Editing a nanobody against a bacterial plasmid stabilization protein

The target is a bacterial plasmid stabilization protein, possibly a single domain of it: MLVEYERSFLRDIKAIKDRNIKKDLENLILHVKKADSLHEIGQLKKISGYKDYYRIRIRNYRIGIKLKGETLIFIRVLPRKDIYRYFP

The starting binder is this nanobody, numbered sequentially along its chain: QVQLQESGGGLEQPGGSLRLSCATSGVNIIIYIMGWYRQAPGKQRELVATFYLDDDTSYADFVEGRFTISRDNAKNTVYLQMNGLRPEDTAVYYCHALRHHPDGSPDEDYWGQGTQVTVSS

Predicted starting complex, target first:
Amino acid sequence: MLVEYERSFLRDIKAIKDRNIKKDLENLILHVKKADSLHEIGQLKKISGYKDYYRIRIRNYRIGIKLKGETLIFIRVLPRKDIYRYFP
Amino acid sequence: QVQLQESGGGLEQPGGSLRLSCATSGVNIIIYIMGWYRQAPGKQRELVATFYLDDDTSYADFVEGRFTISRDNAKNTVYLQMNGLRPEDTAVYYCHALRHHPDGSPDEDYWGQGTQVTVSS
């Protein structure tokens, strides 16, 4: 699938101190790029009440994404306790 | 006008159970972070449980698995099932609805008036 990154997502990555989260995130992005559909992406869930918004879970972190056409836009990556203050 | 109305509080014995309800009107709770807080006399209000936008939940450490937050979207209502009640759970319990606006619009931050839970010693 085609992917795009918002500036906020790139900023969130820089704030992550846990190397294992960063490694899992890199592997996830590679998997998403190779996937042909959303169904191939593990730990994906639609956000209730919001059309075309999804989250992917990596341990206690959440990746906020939006589907625009055939492109997945990575918007945020934050701990579960924080992400829904800023996403969608 | 947004209203959050808590109910289901009361007097219980240690080890007993209560189910708190938070009936809401004026908003659709599925786009809000829903929460339960409590405040004992002379103490600061503290978070008890959270129901996130992705339907995941979290709990304060003192809950120790005794409480469960849930949401009924059709009834626009949030619940707190409280089991294994202890005297230290005695407090006023408040329902909370929160929605952030990343575009800089003011946050939506709504509180109920609270329901008293009293657990005898």

All structures here are computer models, and every effect on binding is predicted from them rather than measured.

What is the net effect on binding when the starting design takes the edit I31->R in CDR1? A predicted net gain. I31 rests against the target's G49 and Y50. Arginine keeps that packing and adds hydrogen bonds, to the backbone of G49 and from its own backbone to Y50, while the binder's R99 also gains a hydrogen bond to Y50. This target loop seems to suit a neighbour that can both pack and hydrogen-bond. The edit is carried forward.

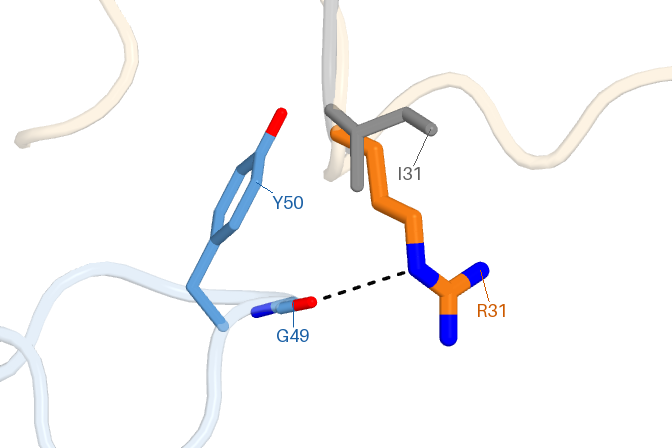
I31->R beside target G49 and Y50, with the old side chain in gray, the new one in orange and the target's residues in blue. Throughout, dashed lines are the polar contacts of just the one model drawn; the description keeps to bonds found in a majority of the models.

Would L53->I in CDR2 make a stronger or a weaker candidate than the best design so far? Stronger, the prediction says. Leucine touches the target's I47 and Y84, and isoleucine reaches Y50 and P88 as well. The binder's H100 also settles against target F87. The two side chains are the same size, so the gain probably comes from shape, with branching nearer the backbone fitting this hydrophobic patch better. I53 is kept.

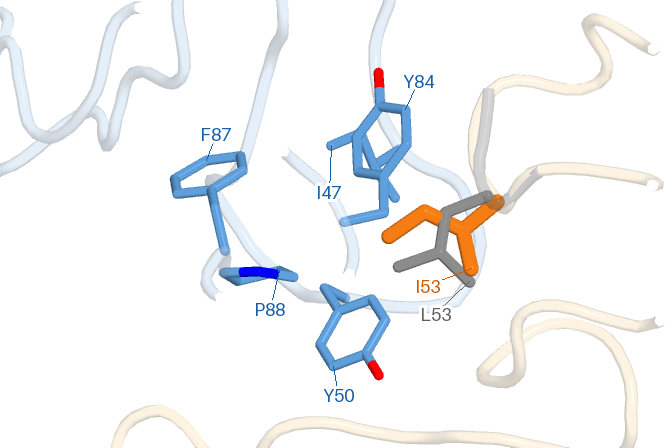
L53->I among target I47, Y50, Y84, F87 and P88.

Where does the D55->A variant land relative to the best design so far? Far below it in predicted binding. D55, in CDR2, forms a salt bridge with the target's K45. With alanine there, the model cannot place the binder reliably, so there are no new contacts to read. A methyl group cannot pair with lysine, which suggests that the lost charge matters. D55 stays.

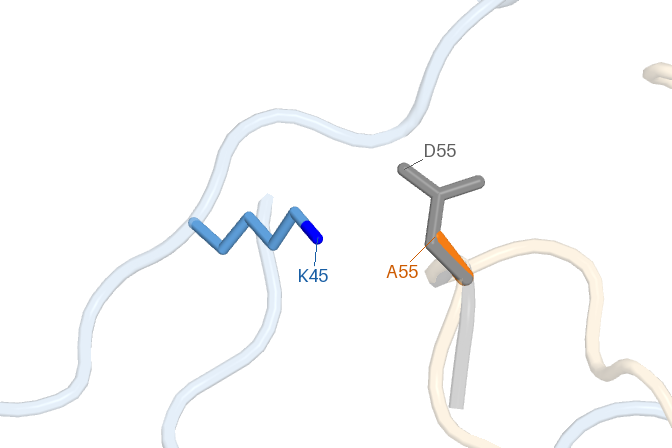
D55->A next to target K45.

Do S58->R in CDR2 and L98->M in CDR3 improve complementarity with the target? No, predicted binding worsens. Serine only grazes target R80, arginine only grazes K81, and methionine lies against target R85 as leucine does. The binder's Y52 loses its packing with R80 and K81, and its D56 loses packing with R80. A positive charge beside these basic residues may be unwelcome, though the trial does not separate the edits. Neither is kept.

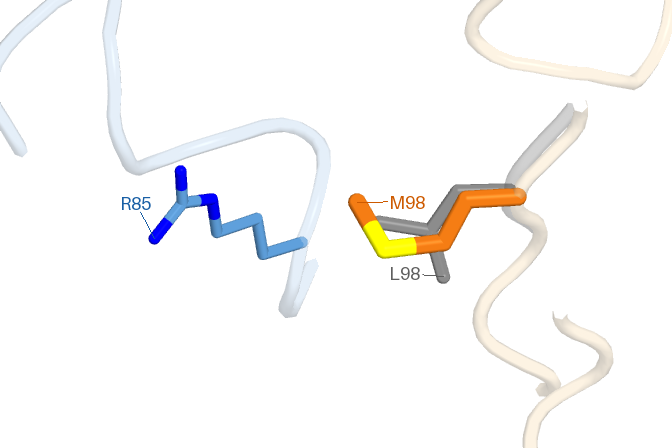
L98->M next to target R85.

What's the verdict on R31->S together with D54->L? Unfavourable, with much weaker binding expected. R31 hydrogen-bonds to the target's G49 and Y50. D54, in CDR2, forms salt bridges with target R55 and R62 and hydrogen-bonds to Y84 and, through backbone, to K45. The variant yields no trustworthy complex. Putting leucine against arginines is a plausible cause, but the shorter side chain at binder position 31 may contribute. Both edits are dropped.

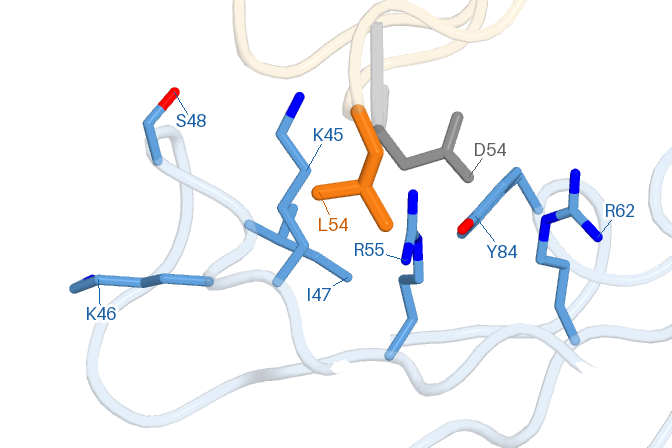
D54->L laid onto the earlier design's pose, near target K45, R55, R62 and Y84.

What is the net effect of making I33->V in CDR1 and S58->N in the best design so far? A net gain in computed binding. Valine keeps contact with target Y84 but gives up R85. Asparagine packs against and hydrogen-bonds to target R80, which serine hardly reaches, and the backbone of binder T57 bonds to R80 too. These polar contacts may outweigh the packing lost by binder Y52 and D56 against R80, and by binder I53 against target Y50. Neither edit can claim the gain alone, and both go forward.

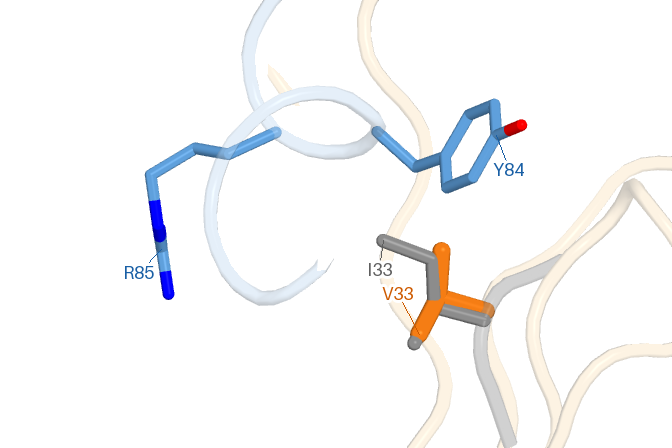
I33->V beside target Y84 and R85.

Would R31->L with P102->Y in CDR3 be a stronger or a weaker candidate? Much weaker, by prediction. Leucine retains the packing against target G49 and Y50 and the backbone bond to Y50, but loses the hydrogen bond to the G49 backbone. The binder's I30 also comes away from target S48. Tyrosine touches target P88, as proline does. The cost could lie in the lost contacts, in a CDR3 loop deprived of proline's stiffness, or in both. The pair is discarded.

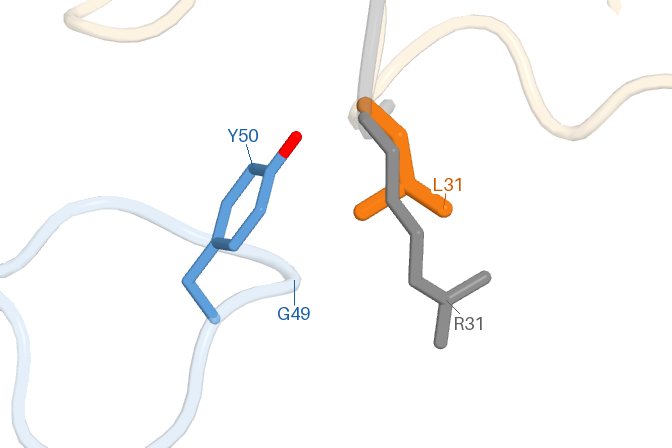
R31->L beside target G49 and Y50.

Where does a variant with V33->Q and R99->F land relative to the best design so far? Far below it in the predictions. Glutamine merely brushes target Y84 and R85, whereas valine sits against Y84. In CDR3, phenylalanine replaces arginine's hydrogen bond to target Y50 with packing alone. Binder Y52 regains target R80, but binder T57 loses its bond to R80 and binder I30 leaves target G49. The disturbance seems to spread across the interface, and neither edit is kept.

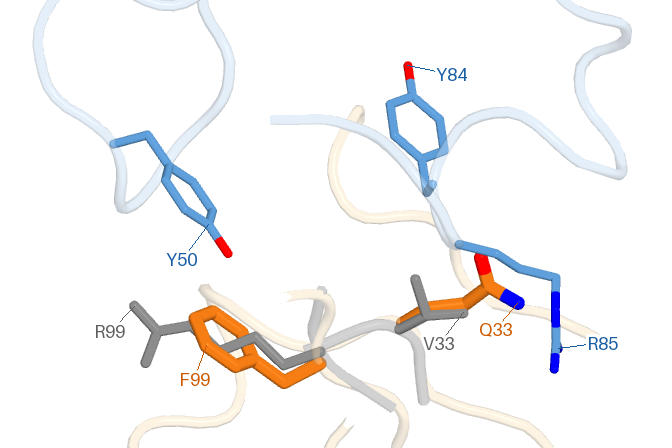
R99->F and V33->Q with target Y50, Y84 and R85.

Do Y52->T in CDR2 and D107->E in CDR3 improve the fit to the target? No, modelled binding worsens sharply. Tyrosine spans target K81 and Y84, while the smaller threonine reaches only Y84. Either acid at binder position 107 scarcely meets target R85. Other contacts shift in both directions: binder N58 moves its packing from target R80 to K81, for example, and binder H100 gains a bond to the backbone of target P88. Losing the aromatic ring is the likelier cause, though it is not tested alone. Both edits are set aside.

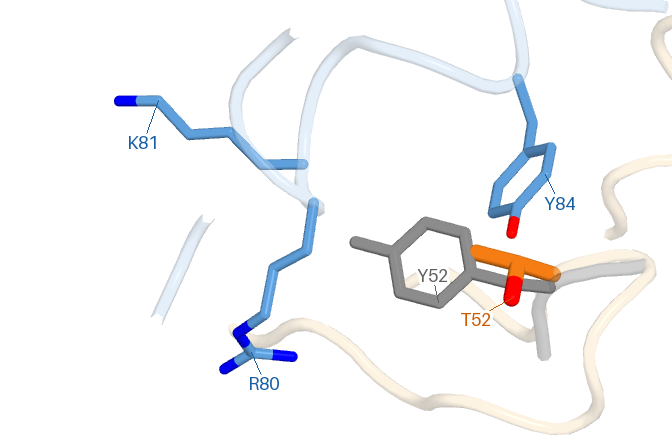
Y52->T with target R80, K81 and Y84.

What's the verdict on H100->K in CDR3? Unfavourable, with weaker predicted binding. Histidine lies against the target's R85 and Y86 and hydrogen-bonds to their backbone. Lysine keeps only the packing with Y86, and the binder's R99 loses its bond to target Y50. A flexible, charged chain apparently cannot stand in for a compact polar ring on this short helix. H100 remains.

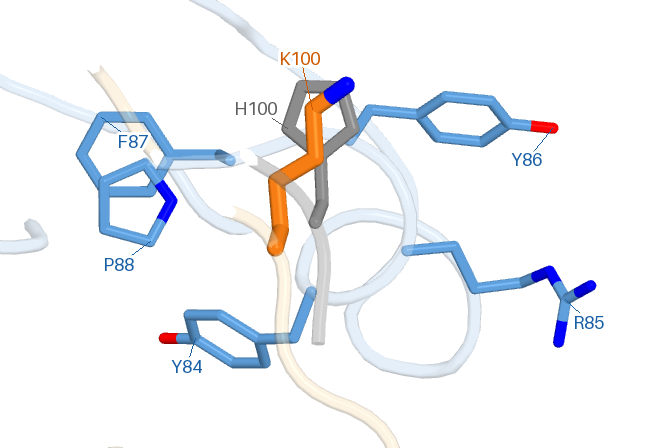
H100->K along the target stretch from Y84 to P88.

What is the net effect on binding of V33->I combined with H100->L? A large predicted loss. V33 touches target Y84 and H100 bonds to the backbone of target R85 and Y86, but the variant has no dependable binding pose to compare. Isoleucine at 33 is compatible with a pose in earlier designs, so suspicion falls on leucine, whose side chain cannot hydrogen-bond. That remains an inference, and neither edit is adopted.

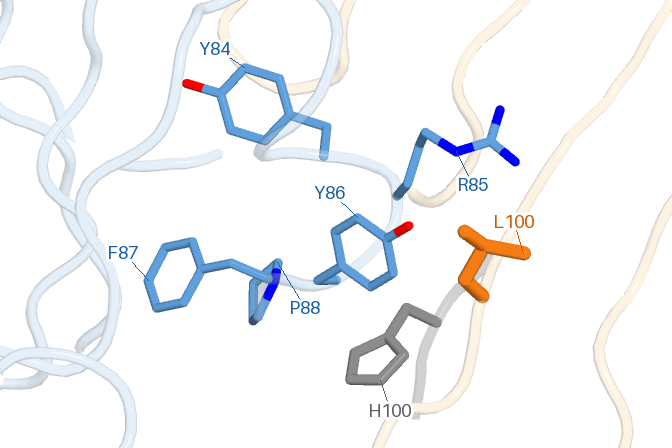
H100->L with target Y84, R85, Y86, F87 and P88.

Would P102->I alone give a stronger or a weaker candidate? Far weaker, the modelling suggests. Proline rests on the target's P88, and with isoleucine no convincing complex emerges. A bulky side chain branched close to the backbone may distort this part of CDR3, but there are no new contacts to confirm that. Proline stays.

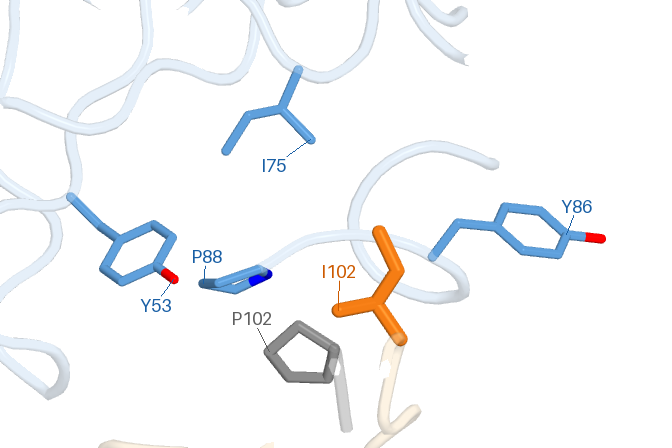
P102->I near target Y53, I75, Y86 and P88.

Where does the variant with R31->Q and L98->M land relative to the best design so far? Above it in predicted binding. Glutamine reproduces arginine's packing and hydrogen bonds with target G49 and Y50, so these need no positive charge. Methionine keeps leucine's contact with target R85. Binder R99 adds packing against Y50, while binder V33 eases away from target Y84. These small shifts do not clearly explain the gain, although shedding a positive charge near a basic target may help. L98->M also appears in an earlier losing pair, so its own worth is unsettled. Both edits are carried forward.

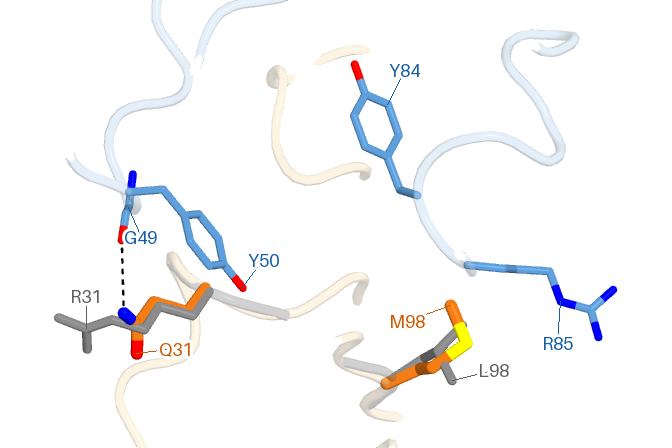
R31->Q and L98->M with target G49, Y50, Y84 and R85.

Do D54->H and R99->N improve complementarity at the interface? No, binding is expected to be much worse. D54 pairs with target R55 and R62, and R99 both touches and hydrogen-bonds to target Y50. After the edits, the binder's placement is too uncertain to interpret. Histidine lacks the negative charge and asparagine lacks arginine's reach, so either could be responsible. The best design so far is unchanged.

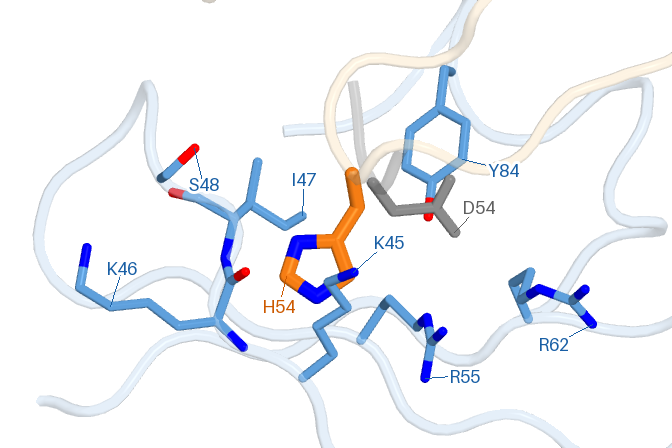
D54->H laid onto the earlier design's pose, with target K45, R55, R62 and Y84.

What's the verdict on V33->Y? Unfavourable, as computed binding weakens. Valine now makes only glancing contact with target Y84, and tyrosine presses against both Y84 and R85. Elsewhere, however, binder N58, R99 and H100 lose their packing with target R80, Y50 and F87, respectively. The large ring seems to win local contact at the expense of the wider fit. V33 is retained.

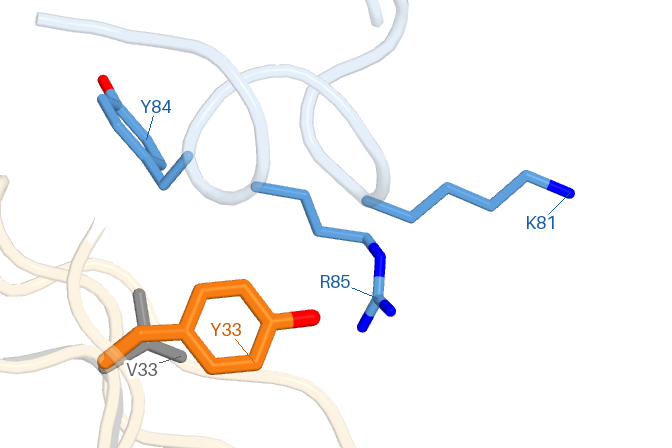
V33->Y beside target K81, Y84 and R85.

What is the net effect when the best design so far takes I30->T in CDR1? A net loss in predicted binding. Isoleucine covers the target's S48 and G49, which the smaller, more polar threonine only skims. Binder R99 also loses packing with target Y50, as does binder P102 with target Y53. Isoleucine's bulk probably helps seat the binder against this loop, and I30 stays.

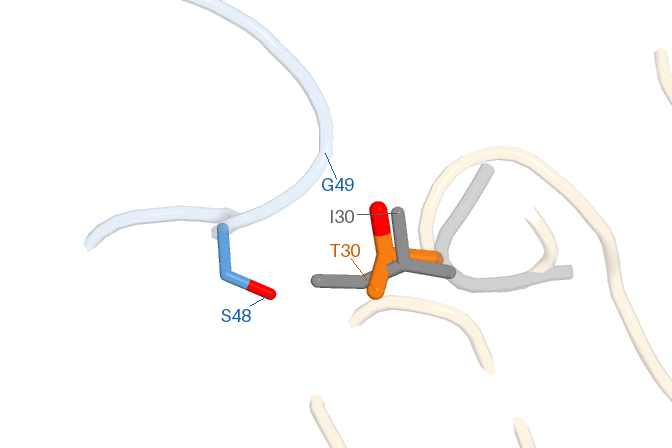
I30->T beside target S48 and G49.

Would I53->T with N58->S be a stronger or a weaker candidate? Much weaker, according to the model. Threonine gives up isoleucine's packing with target I47, Y50, Y84 and P88, making a backbone-to-backbone hydrogen bond with S48 instead. Serine loses asparagine's hold on target R80, and binder T57 loses its bond there too. New contacts, including a hydrogen bond from binder D55 to S48, apparently cannot make up for an uncovered hydrophobic patch and the lost bonds to R80. Neither edit is kept.

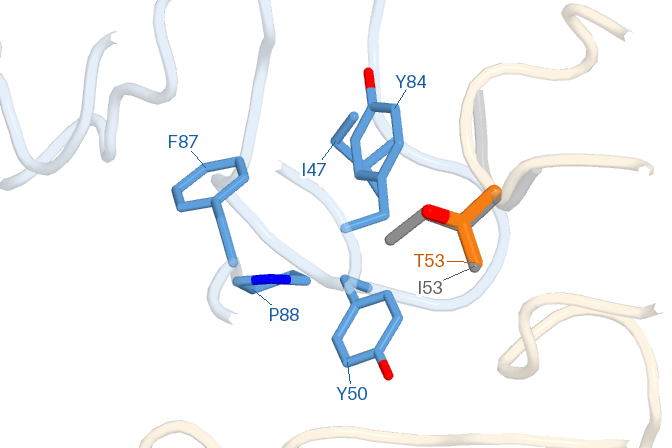
I53->T among target I47, Y50, Y84, F87 and P88.

Where does P102->Q land relative to the best design so far? About on par in predicted binding. Glutamine keeps proline's contact with target P88 but not with Y53, and binder H100 slips off target F87. Those contacts seem dispensable here. Proline itself is evidently not required, which suggests that the trouble with isoleucine lies in its own shape or chemistry. With no clear gain, P102 stays.

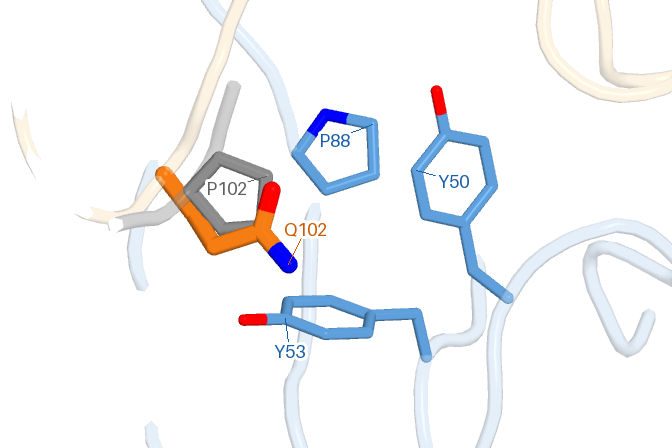
P102->Q near target Y50, Y53 and P88.

Does H100->V improve complementarity with the target? No, predicted binding falls steeply. Valine touches the target's R85, Y86 and F87, just as histidine does, but loses the hydrogen bond to the Y86 backbone. Because the packing partners are unchanged, that bond is the likely difference, in keeping with the lysine and leucine variants. The edit is dropped.

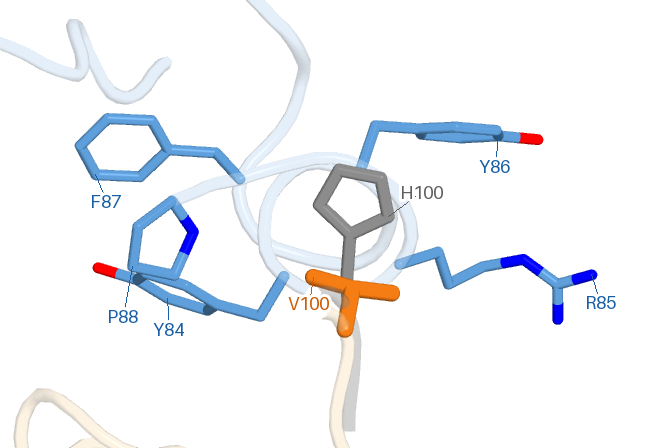
H100->V along target Y84, R85, Y86, F87 and P88.

The best design overall differs from the start by I31->Q, I33->V, L53->I, S58->N and L98->M. It is predicted to bind far better than the starting nanobody, and its interface is modelled with confidence.

Its sequence is: QVQLQESGGGLEQPGGSLRLSCATSGVNIIQYVMGWYRQAPGKQRELVATFYIDDDTNYADFVEGRFTISRDNAKNTVYLQMNGLRPEDTAVYYCHAMRHHPDGSPDEDYWGQGTQVTVSS

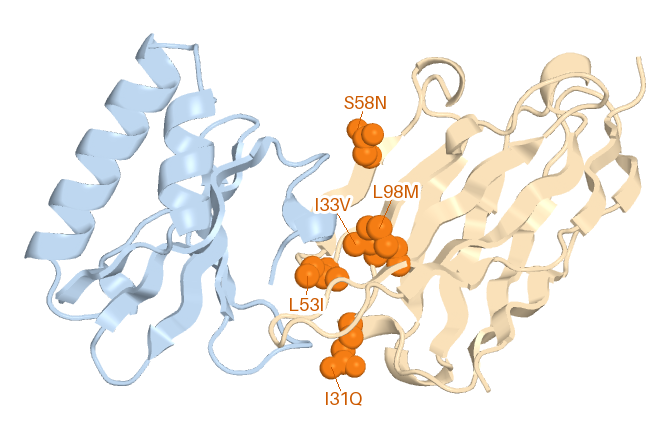
The whole final complex, with the target in pale blue, the binder in pale orange and the side chains that differ from the start as orange spheres.

What, then, does this target want from a binder? The predictions favour an acidic CDR2 facing its basic residues, with binder D54 against target R55 and R62, binder D55 against K45, and binder D56 against R62 and R80. Of these, only D55 is tested by a single edit. Alongside the acids, they favour isoleucine at binder position 53 to fill the patch of target I47, Y50, Y84 and P88. Paired edits also point to an aromatic ring at binder position 52, across target K81 and Y84, and to a neutral amide at 58 that joins the backbone of binder T57 in bonding to target R80.

On the target's loop from S48 to Y50, the predictions favour hydrophobic bulk at binder position 30, a long polar side chain at 31 that can bond to the target backbone and, less certainly, arginine at 99. Along the target's Y84 to P88, they favour histidine at binder position 100 for its packing and hydrogen bonding, a small side chain such as valine at 33, and proline or glutamine at 102. Leucine and methionine at binder position 98 both reach target R85.

The predictions argue against removing the CDR2 acids, shrinking the binder's packing residues at 30, 52 or 53, crowding 33 with a ring, putting isoleucine at 102, or trading H100 for a side chain that packs without hydrogen-bonding.